The target is the BRCT domain of DNA ligase from Staphylococcus aureus: EGHPEFSGKTIVLTGKLHQMTRNEASKWLASQGAKVTSSVTKNTDVVIAGEDAGSKLTKAQSLGIEIWTEQQFVDKQNELNS
The starting antibody, with its heavy chain (HC, given as VH) and light chain (LC, given as VL) each numbered sequentially from 1: VH: QVQLQESGAELVRPGASVKLSCKASGYTSTGRTFNWVKQRPGQGLEWIGNIAAGIDIINYNQKFKDKATLTVDKSSNTAYIQLSSPTSEDSAVYYCTRVANLKSYWGQGTTLTVSA VL: DIQLTQSPALMSASPGEKVTMTCSASSSVDVFYWYQQKPRSSPKPWIYLATNLDSGVPARFSGSGSGTSYSLTISSMEAEDAATYYCQQNYFNILTFGGGTKLELK

Computed backbone of the complex, before any changes:
Amino acid sequence: EGHPEFSGKTIVLTGKLHQMTRNEASKWLASQGAKVTSSVTKNTDVVIAGEDAGSKLTKAQSLGIEIWTEQQFVDKQNELNS
Amino acid sequence: QVQLQESGAELVRPGASVKLSCKASGYTSTGRTFNWVKQRPGQGLEWIGNIAAGIDIINYNQKFKDKATLTVDKSSNTAYIQLSSPTSEDSAVYYCTRVANLKSYWGQGTTLTVSA
Amino acid sequence: DIQLTQSPALMSASPGEKVTMTCSASSSVDVFYWYQQKPRSSPKPWIYLATNLDSGVPARFSGSGSGTSYSLTISSMEAEDAATYYCQQNYFNILTFGGGTKLELK
């Protein structure tokens, strides 16, 4: 069972990450019970946006989907490890 | 709940620069956009542009590109619209709006009057 | 830019009449809204994602459409429904509004 902030959430990664690879981020999110998907839809809960995020970010903005920067994502990971 | 609080009504002389504000209350709105919308008396709604806090994205309706300058103060979660060289054509109600979790939210509107 | 054309610009309806107004897009759109606006008031979100009623919107309202063609229907007109209705699209964070349909009580 993952942490409530991630468990059961549908999450999309976009753009270039600098503190970890997208594959590492995806695996960690899955370990917390999140469903990592490739497309932003009305059912997406969070978009994690790295550098040069493209149309997935703008789609998330048009739908009002919650967006985290990479640093915000890392900060949330660190909160769980403390 | 998402709330948008706009600055109060303004009366300015032609040519005097004016800056209107929109503060989002509650949690941080990183990456989400503040949209600005203009409505002249008895007229329809015109989208001016939008700006996102925490992500350097600004979009303008081409019609307003030389009239409006959008900025955001990330620390106070406040968006601003500055109108250059106001004329009577700029007299209108200015709304800030945003979308959160599929739904649209609107501020109360700021009435700008540019005196003759 | 995607252009939205609302029809009719002005219409009247008696209490109890069915009302339908339309909004056409110049190209296919994705995120679509309707707003109700009464004099001296801000626009009120009315229908989101083309078909979903916003909070507090009476069940007599419905929205339909996809792609380039959208409509708002009131199954039975009531006096309080007299207002101007605007459609709006949001395509990858670029917004456009329709010109509005003013609905008057006959």
Everything said below about structure or binding comes from computer-predicted complexes, judged at the interface where the two proteins meet; nothing here was measured in a laboratory.

Trial 1 makes one swap, LC F92D, in the third light-chain loop (CDR-L3). For F92D, predicted binding to the target is steady. In the template, F92 lays its aromatic ring against target residues S55, T58 and K59. D92 gives up that packing and forms a hydrogen bond to T58 instead. A plausible reading is that the new polar contact makes up for the lost ring, since T58 offers a hydroxyl group as well as a surface to pack on. The template stays as it was, with F92 in place.

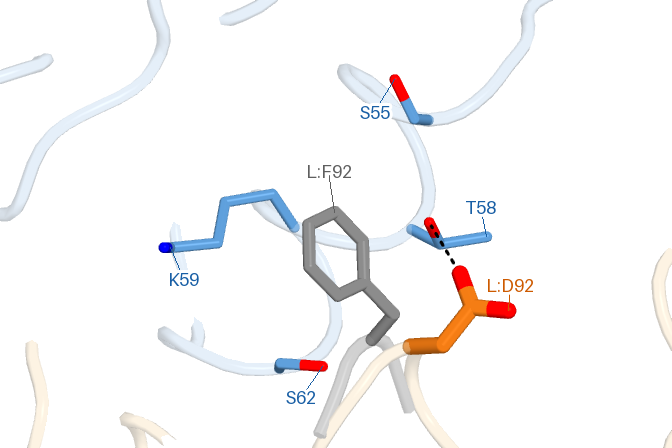
LC F92D in close-up, with the old side chain in gray, the new one in orange, and target residues S55, T58, K59 and S62 in blue. These views use one predicted model apiece and draw its polar contacts as dashes; some don't hold up in repeat predictions, and the text doesn't count them.

Trial 2 turns to the first heavy-chain loop (CDR-H1) with the swap HC G31W. As for G31W, the binder ends up binding far worse in the prediction. G31 has no side chain, and its backbone hydrogen-bonds to target Q61. W31 loses that bond and packs on target I67, while the whole antibody shifts on the target. Neighboring contacts go too: HC T30 no longer bonds to Q72, R32 no longer packs on E66, and T33 no longer packs on Q61. Tryptophan is probably too bulky for a spot that glycine fills so closely. The template keeps G31.

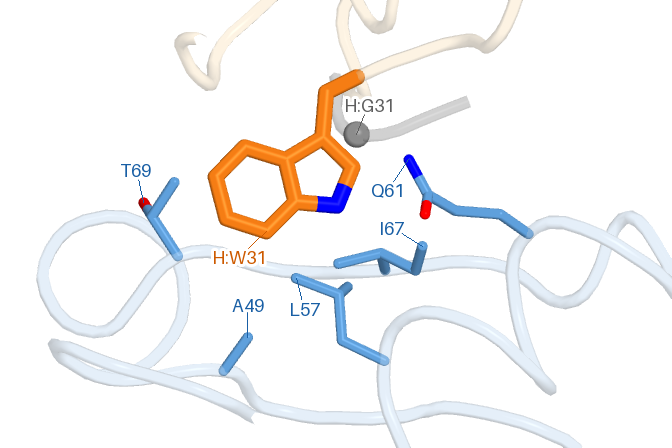
HC G31W in close-up, with target residues A49, L57, Q61, I67 and T69.

Trial 3 combines two swaps, HC L102G in the third heavy-chain loop (CDR-H3) and LC V31L in the first light-chain loop (CDR-L1). When L102G and V31L were modeled together, the predicted complex with the target was essentially unaffected. L102 packs on target K42 and L63, and its backbone bonds to the backbone of L63. G102 keeps the backbone bond but has no side chain to pack. L31, one carbon larger than valine, still packs on L63 and now touches S62 as well. The added light-chain packing may offset some of what L102 gave, but the pair was tried only together, so neither swap can be judged alone. The template is unchanged.

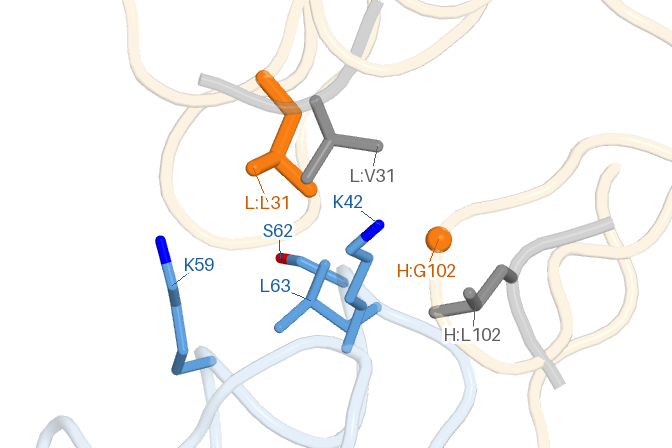
HC L102G and LC V31L in close-up, with target residues K42, K59, S62 and L63.

Trial 4 also makes two swaps, HC T33H in CDR-H1 and HC I57Y in the second heavy-chain loop (CDR-H2). The T33H, I57Y variant showed much reduced binding to the target, as predicted. H33 still packs on target Q61, just as T33 does. I57 only grazes target L57 and Q61, whereas Y57 packs on T58. No contact at the two positions is lost, yet the antibody settles in a shifted pose. Both new side chains are larger than the old ones, so crowding is a fair guess, though the trial can't say which swap is to blame. Neither is kept.

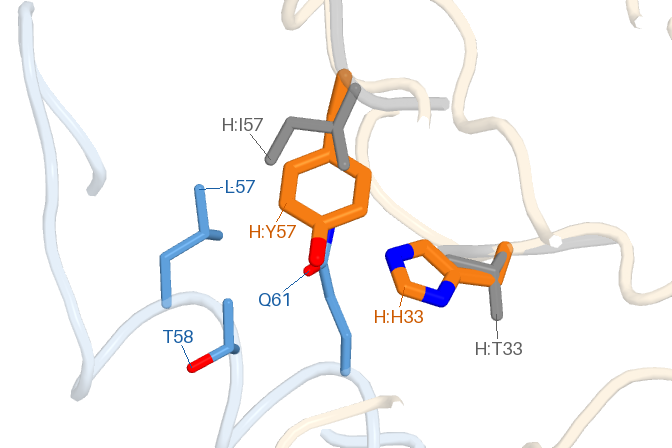
HC T33H and I57Y in close-up, with target residues L57, T58 and Q61.

Trial 5 goes to the tip of CDR-H3 with the swap HC N101L. For N101L, predicted binding to the target is far lower. In the template, N101 is held by a bond between its own backbone and the backbone of target G64. With leucine there, the model can no longer place the residue with any confidence, so that bond can't be counted on. One possible reason is that a greasy side chain suits this spot less well than a polar one. N101 stays in the template.

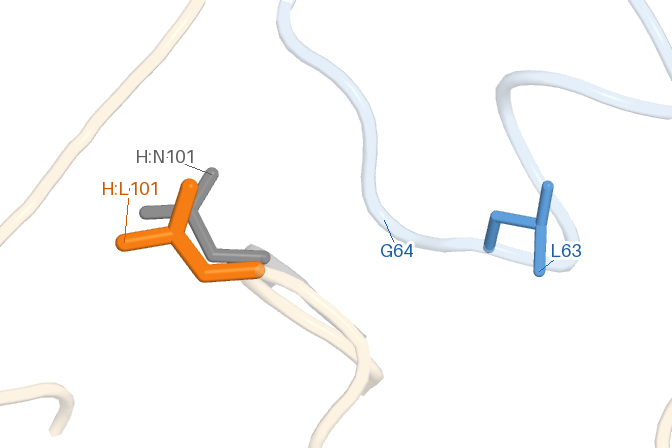
HC N101L in close-up, with target residues L63 and G64.

Trial 6 returns to the same loop with two swaps, HC A100V and HC N101K. As for A100V with N101K, the binder ends up binding better in the prediction. The local contacts hardly change: V100 brushes target G64 as A100 did, and K101 keeps the backbone-to-backbone bond with G64. The one listed gain is elsewhere, where HC I57 now packs on target L57. Lysine, like asparagine and unlike leucine, is polar, which may be why it is accepted at 101. Still, the contacts don't fully explain the gain, and the two swaps can't be separated. Both are carried forward, so the template now has V100 and K101.

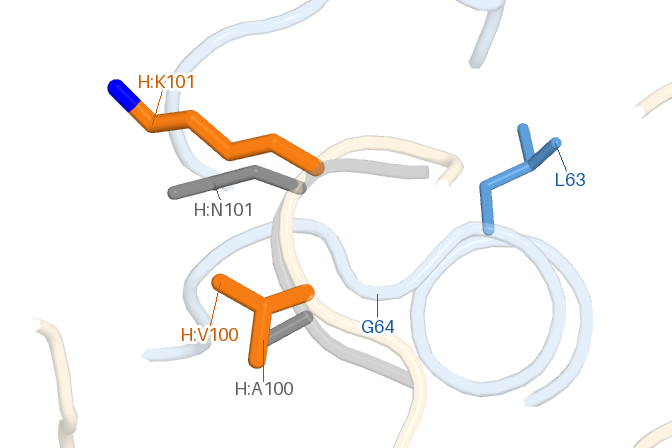
HC A100V and N101K in close-up, with target residues L63 and G64.

Trial 7 revisits CDR-L3 with the swap LC F92V. When F92V was modeled, the complex with the target was destabilized, by a plain margin. F92 packs on target S55 and T58 in this template; V92 is much smaller and only skims T58 and S62. At a distance, HC R32 also loses its hydrogen bond to the backbone of G64. Valine has neither the broad ring of phenylalanine nor the polar group that let D92 bond to T58 in Trial 1, which may be why it falls short where aspartate held level. F92 stays.

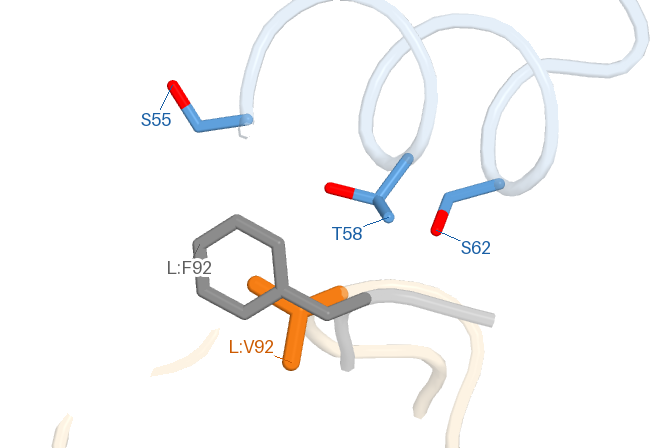
LC F92V in close-up, with target residues S55, T58 and S62.

Trial 8 pairs HC V100E in CDR-H3 with LC D30Q in CDR-L1. The V100E, D30Q variant showed strongly reduced binding to the target in the model. D30 is negatively charged and forms a salt bridge with the positively charged K59 of the target. Glutamine is neutral and can't form one, and neither Q30 nor E100 is placed with confidence. Losing the charge pair is a likely cause, but with two swaps made at once, the share owed to E100 is unknown. The template keeps V100 and D30.

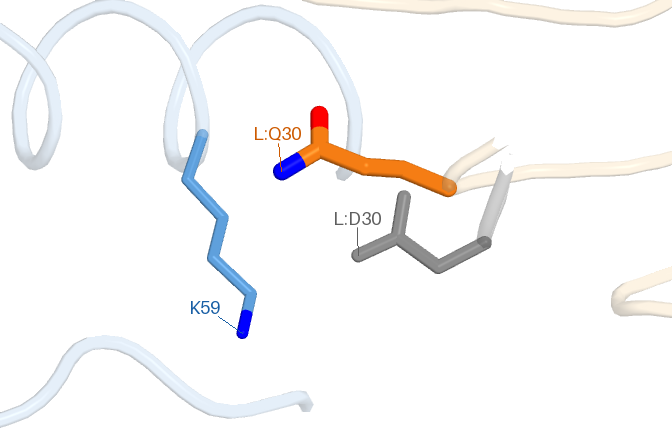
LC D30Q in close-up, with target residue K59.

Trial 9 tries a larger hydrophobic side chain in CDR-H2, the swap HC I55F. For I55F, predicted binding to the target is steady. I55 packs on target I67, and F55 spreads over A49, L57, I67 and T69. Against that, HC I57 stops packing on target L57, and LC N90 and N93 both lose their hydrogen bonds to S62. The wider hydrophobic contact probably pays for those losses without going beyond them. The template keeps I55.

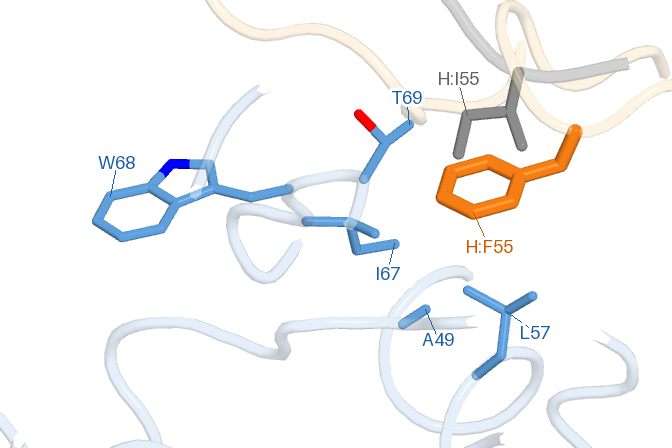
HC I55F in close-up, with target residues A49, L57, I67, W68 and T69.

Trial 10 is a gentle swap two residues along, HC I57L. As for I57L, the binder ends up binding about as well as before, by prediction. Both side chains pack on target L57, as might be expected of two hydrophobic residues of the same size. In the light chain, N93 gains packing on T58, while N90 and N93 again lose their bonds to S62. I57 remains in the template.

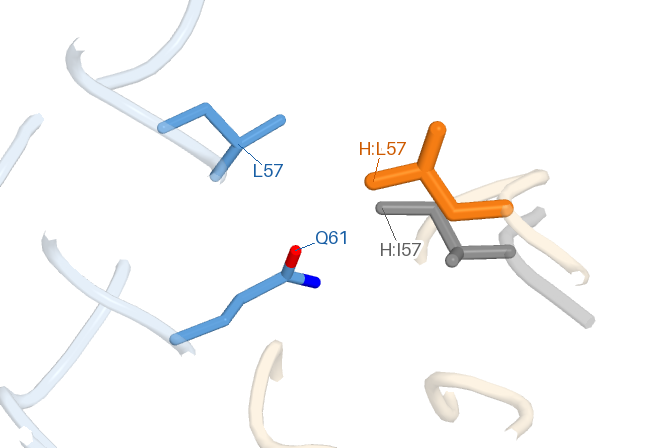
HC I57L in close-up, with target residues L57 and Q61.

Trial 11 changes a CDR-L3 residue that faces target S62, with the swap LC N90H. When N90H was modeled, the predicted complex with the target was strongly destabilized. N90 both packs on S62 and hydrogen-bonds to it; H90 keeps only the packing. The missing bond can't be the whole story, because Trials 9 and 10 lost it too and held level. Histidine's bulkier ring may fit poorly here, but the contacts don't settle it. N90 is kept.

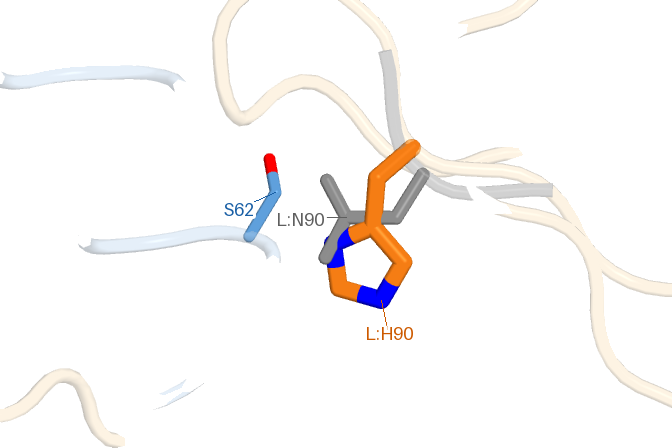
LC N90H in close-up, with target residue S62.

Trial 12 moves along the same loop to the swap LC N93T. The N93T variant showed sharply reduced binding to the target, again as predicted. N93 hydrogen-bonds to target Q61, packs on it, and bonds to S62 through its backbone. T93 packs on Q61 and T58 but makes neither bond. The S62 bond also vanished in Trials 9 and 10 at no net cost, so the lost bond to Q61 is the likelier reason: threonine is shorter than asparagine and has no amide group. N93 stays.

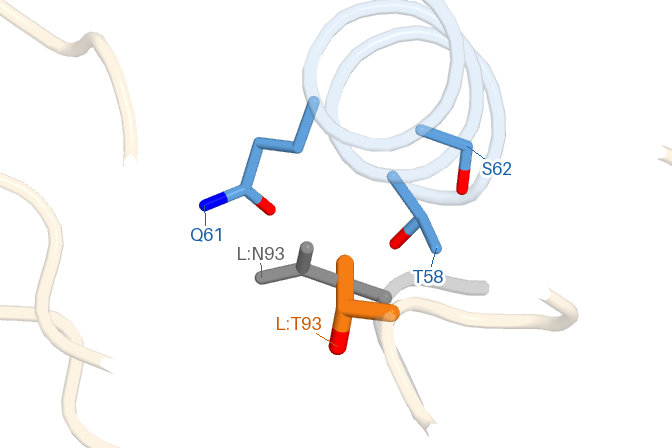
LC N93T in close-up, with target residues T58, Q61 and S62.

Trial 13 puts a polar side chain into CDR-H3 with the swap HC V99T. For V99T, predicted binding to the target is steady. V99 packs on target L63 and G64, and T99 does the same. The two side chains are nearly the same size, which probably explains why the exchange matters so little. The bonds from LC N90 and N93 to S62 drop out once more, with no overall penalty. The template keeps V99.

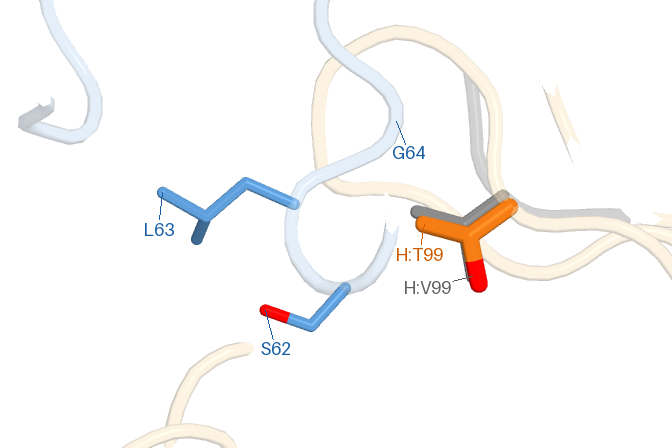
HC V99T in close-up, with target residues S62, L63 and G64.

Trial 14 makes the swap LC Y91H in CDR-L3. As for Y91H, the binder ends up binding about as well as before in the model. Y91 only brushes target S62, and H91 has no lasting contact with the target at all. With so little touching the target to begin with, there was probably little to lose. Y91 stays.

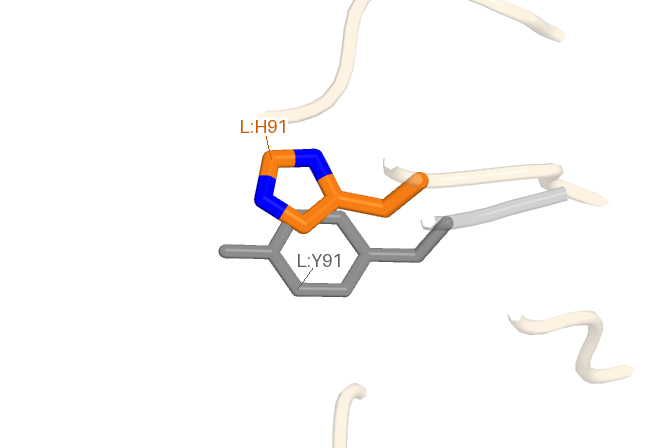
LC Y91H in close-up, with no target residue near enough to be drawn.

Trial 15 makes the swap LC Y33P, at a CDR-L1 residue on the edge of the interface. When Y33P was modeled, the complex with the target was heavily destabilized, according to the prediction. Y33 barely meets target S62, and P33 doesn't meet it steadily. N90 and N93 lose their bonds to S62, but other trials show that this alone needn't hurt. The contacts therefore don't explain the size of the drop. Proline stiffens the backbone and removes a large aromatic side chain, so a disturbed loop is one possibility. The template keeps Y33.

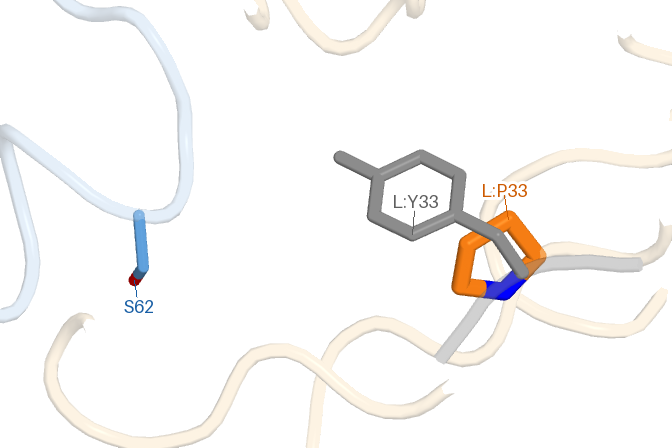
LC Y33P in close-up, with target residue S62.

Trial 16 comes back to CDR-L1 with a single swap, LC D30G. The D30G variant showed greatly reduced binding to the target, as computed. D30 holds K59 through a salt bridge; glycine has no side chain to replace it, and G30 isn't confidently placed. This trial changes nothing else, so it shows that losing D30 is enough for a large predicted loss, most likely because K59 is left without its charge partner. D30 is retained.

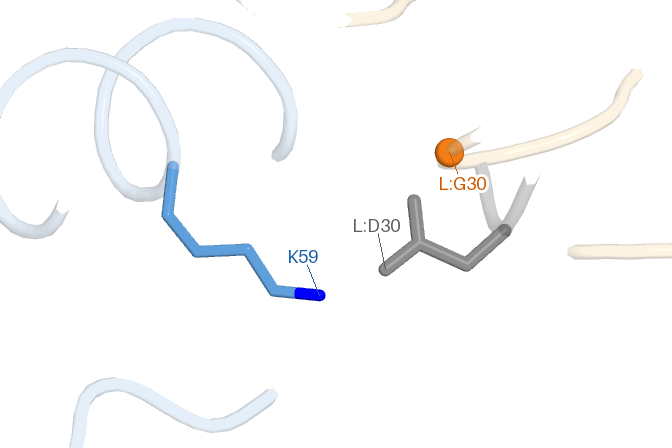
LC D30G in close-up, with the variant laid onto the earlier design's pose and target residue K59 shown.

Trial 17 makes the swap HC R32Q in CDR-H1. For R32Q, predicted binding to the target is higher, by a plain margin. R32 uses its side chain to bond to the backbone of target G64, and packs on G64 and E66. Q32 keeps the bond to G64, adds one to the backbone of I65, and still packs on G64. It gives up the packing on E66, and HC I57 no longer packs on target L57. Glutamine's neutral amide seems to suit this stretch of exposed backbone better than arginine's longer, charged side chain. Q32 is carried forward.

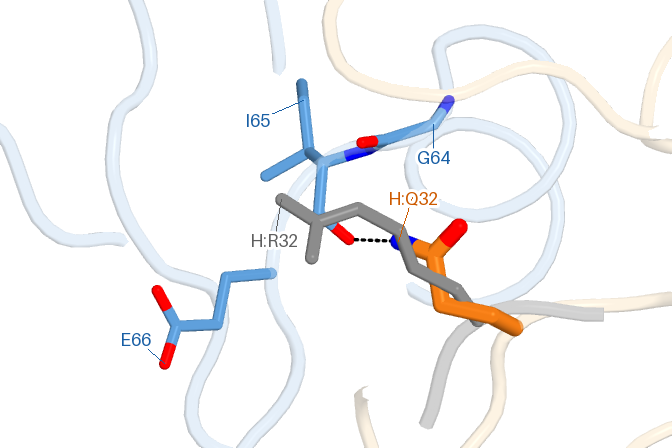
HC R32Q in close-up, with target residues G64, I65 and E66.

That was the last trial, and the template it leaves is the best design overall. It differs from the starting antibody by three heavy-chain swaps, R32Q, A100V and N101K, and is predicted to bind better than the start: VH: QVQLQESGAELVRPGASVKLSCKASGYTSTGQTFNWVKQRPGQGLEWIGNIAAGIDIINYNQKFKDKATLTVDKSSNTAYIQLSSPTSEDSAVYYCTRVVKLKSYWGQGTTLTVSA VL: DIQLTQSPALMSASPGEKVTMTCSASSSVDVFYWYQQKPRSSPKPWIYLATNLDSGVPARFSGSGSGTSYSLTISSMEAEDAATYYCQQNYFNILTFGGGTKLELK

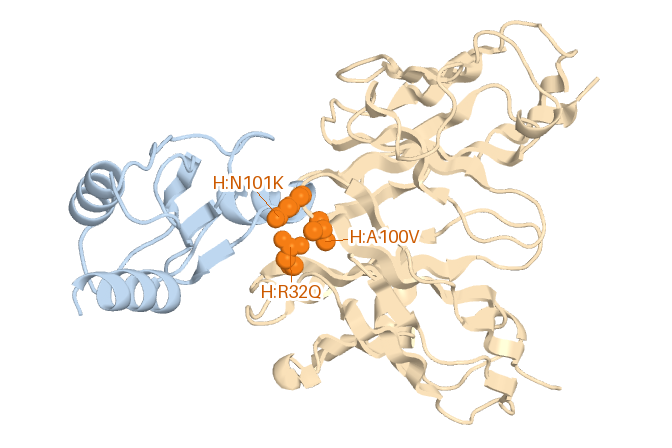
The whole final complex, with the target in pale blue, the binder in pale orange, and the side chains that differ from the start as orange spheres.

Taken together, the predictions favor a binder that meets this target's K59 with a negative charge. LC D30 does so, and both trials that removed it fell far, one of them with no other change. They also favor asparagine at LC 93, where it bonds to Q61, and at LC 90 beside S62, although the reason histidine fails at 90 is less clear. At LC 92 a broad aromatic ring serves well; aspartate held level in the original template, while small, greasy valine did worse.

On the heavy chain, the predictions favor a neutral, polar glutamine at 32, reaching the backbone of G64 and I65, and a bare glycine at 31, where tryptophan displaced the antibody. At 101, lysine did well alongside V100 and leucine did badly, which hints at a polar preference without proving it. HC 55, 57 and 99 look more forgiving: conservative changes there held level, as did histidine at LC 91. L102G with V31L also held level, but only as a pair.

What to avoid, on this evidence, is losing the charge at LC 30, proline at LC 33, bulk at HC 31, and the pairing of T33H with I57Y, whose separate effects remain unknown.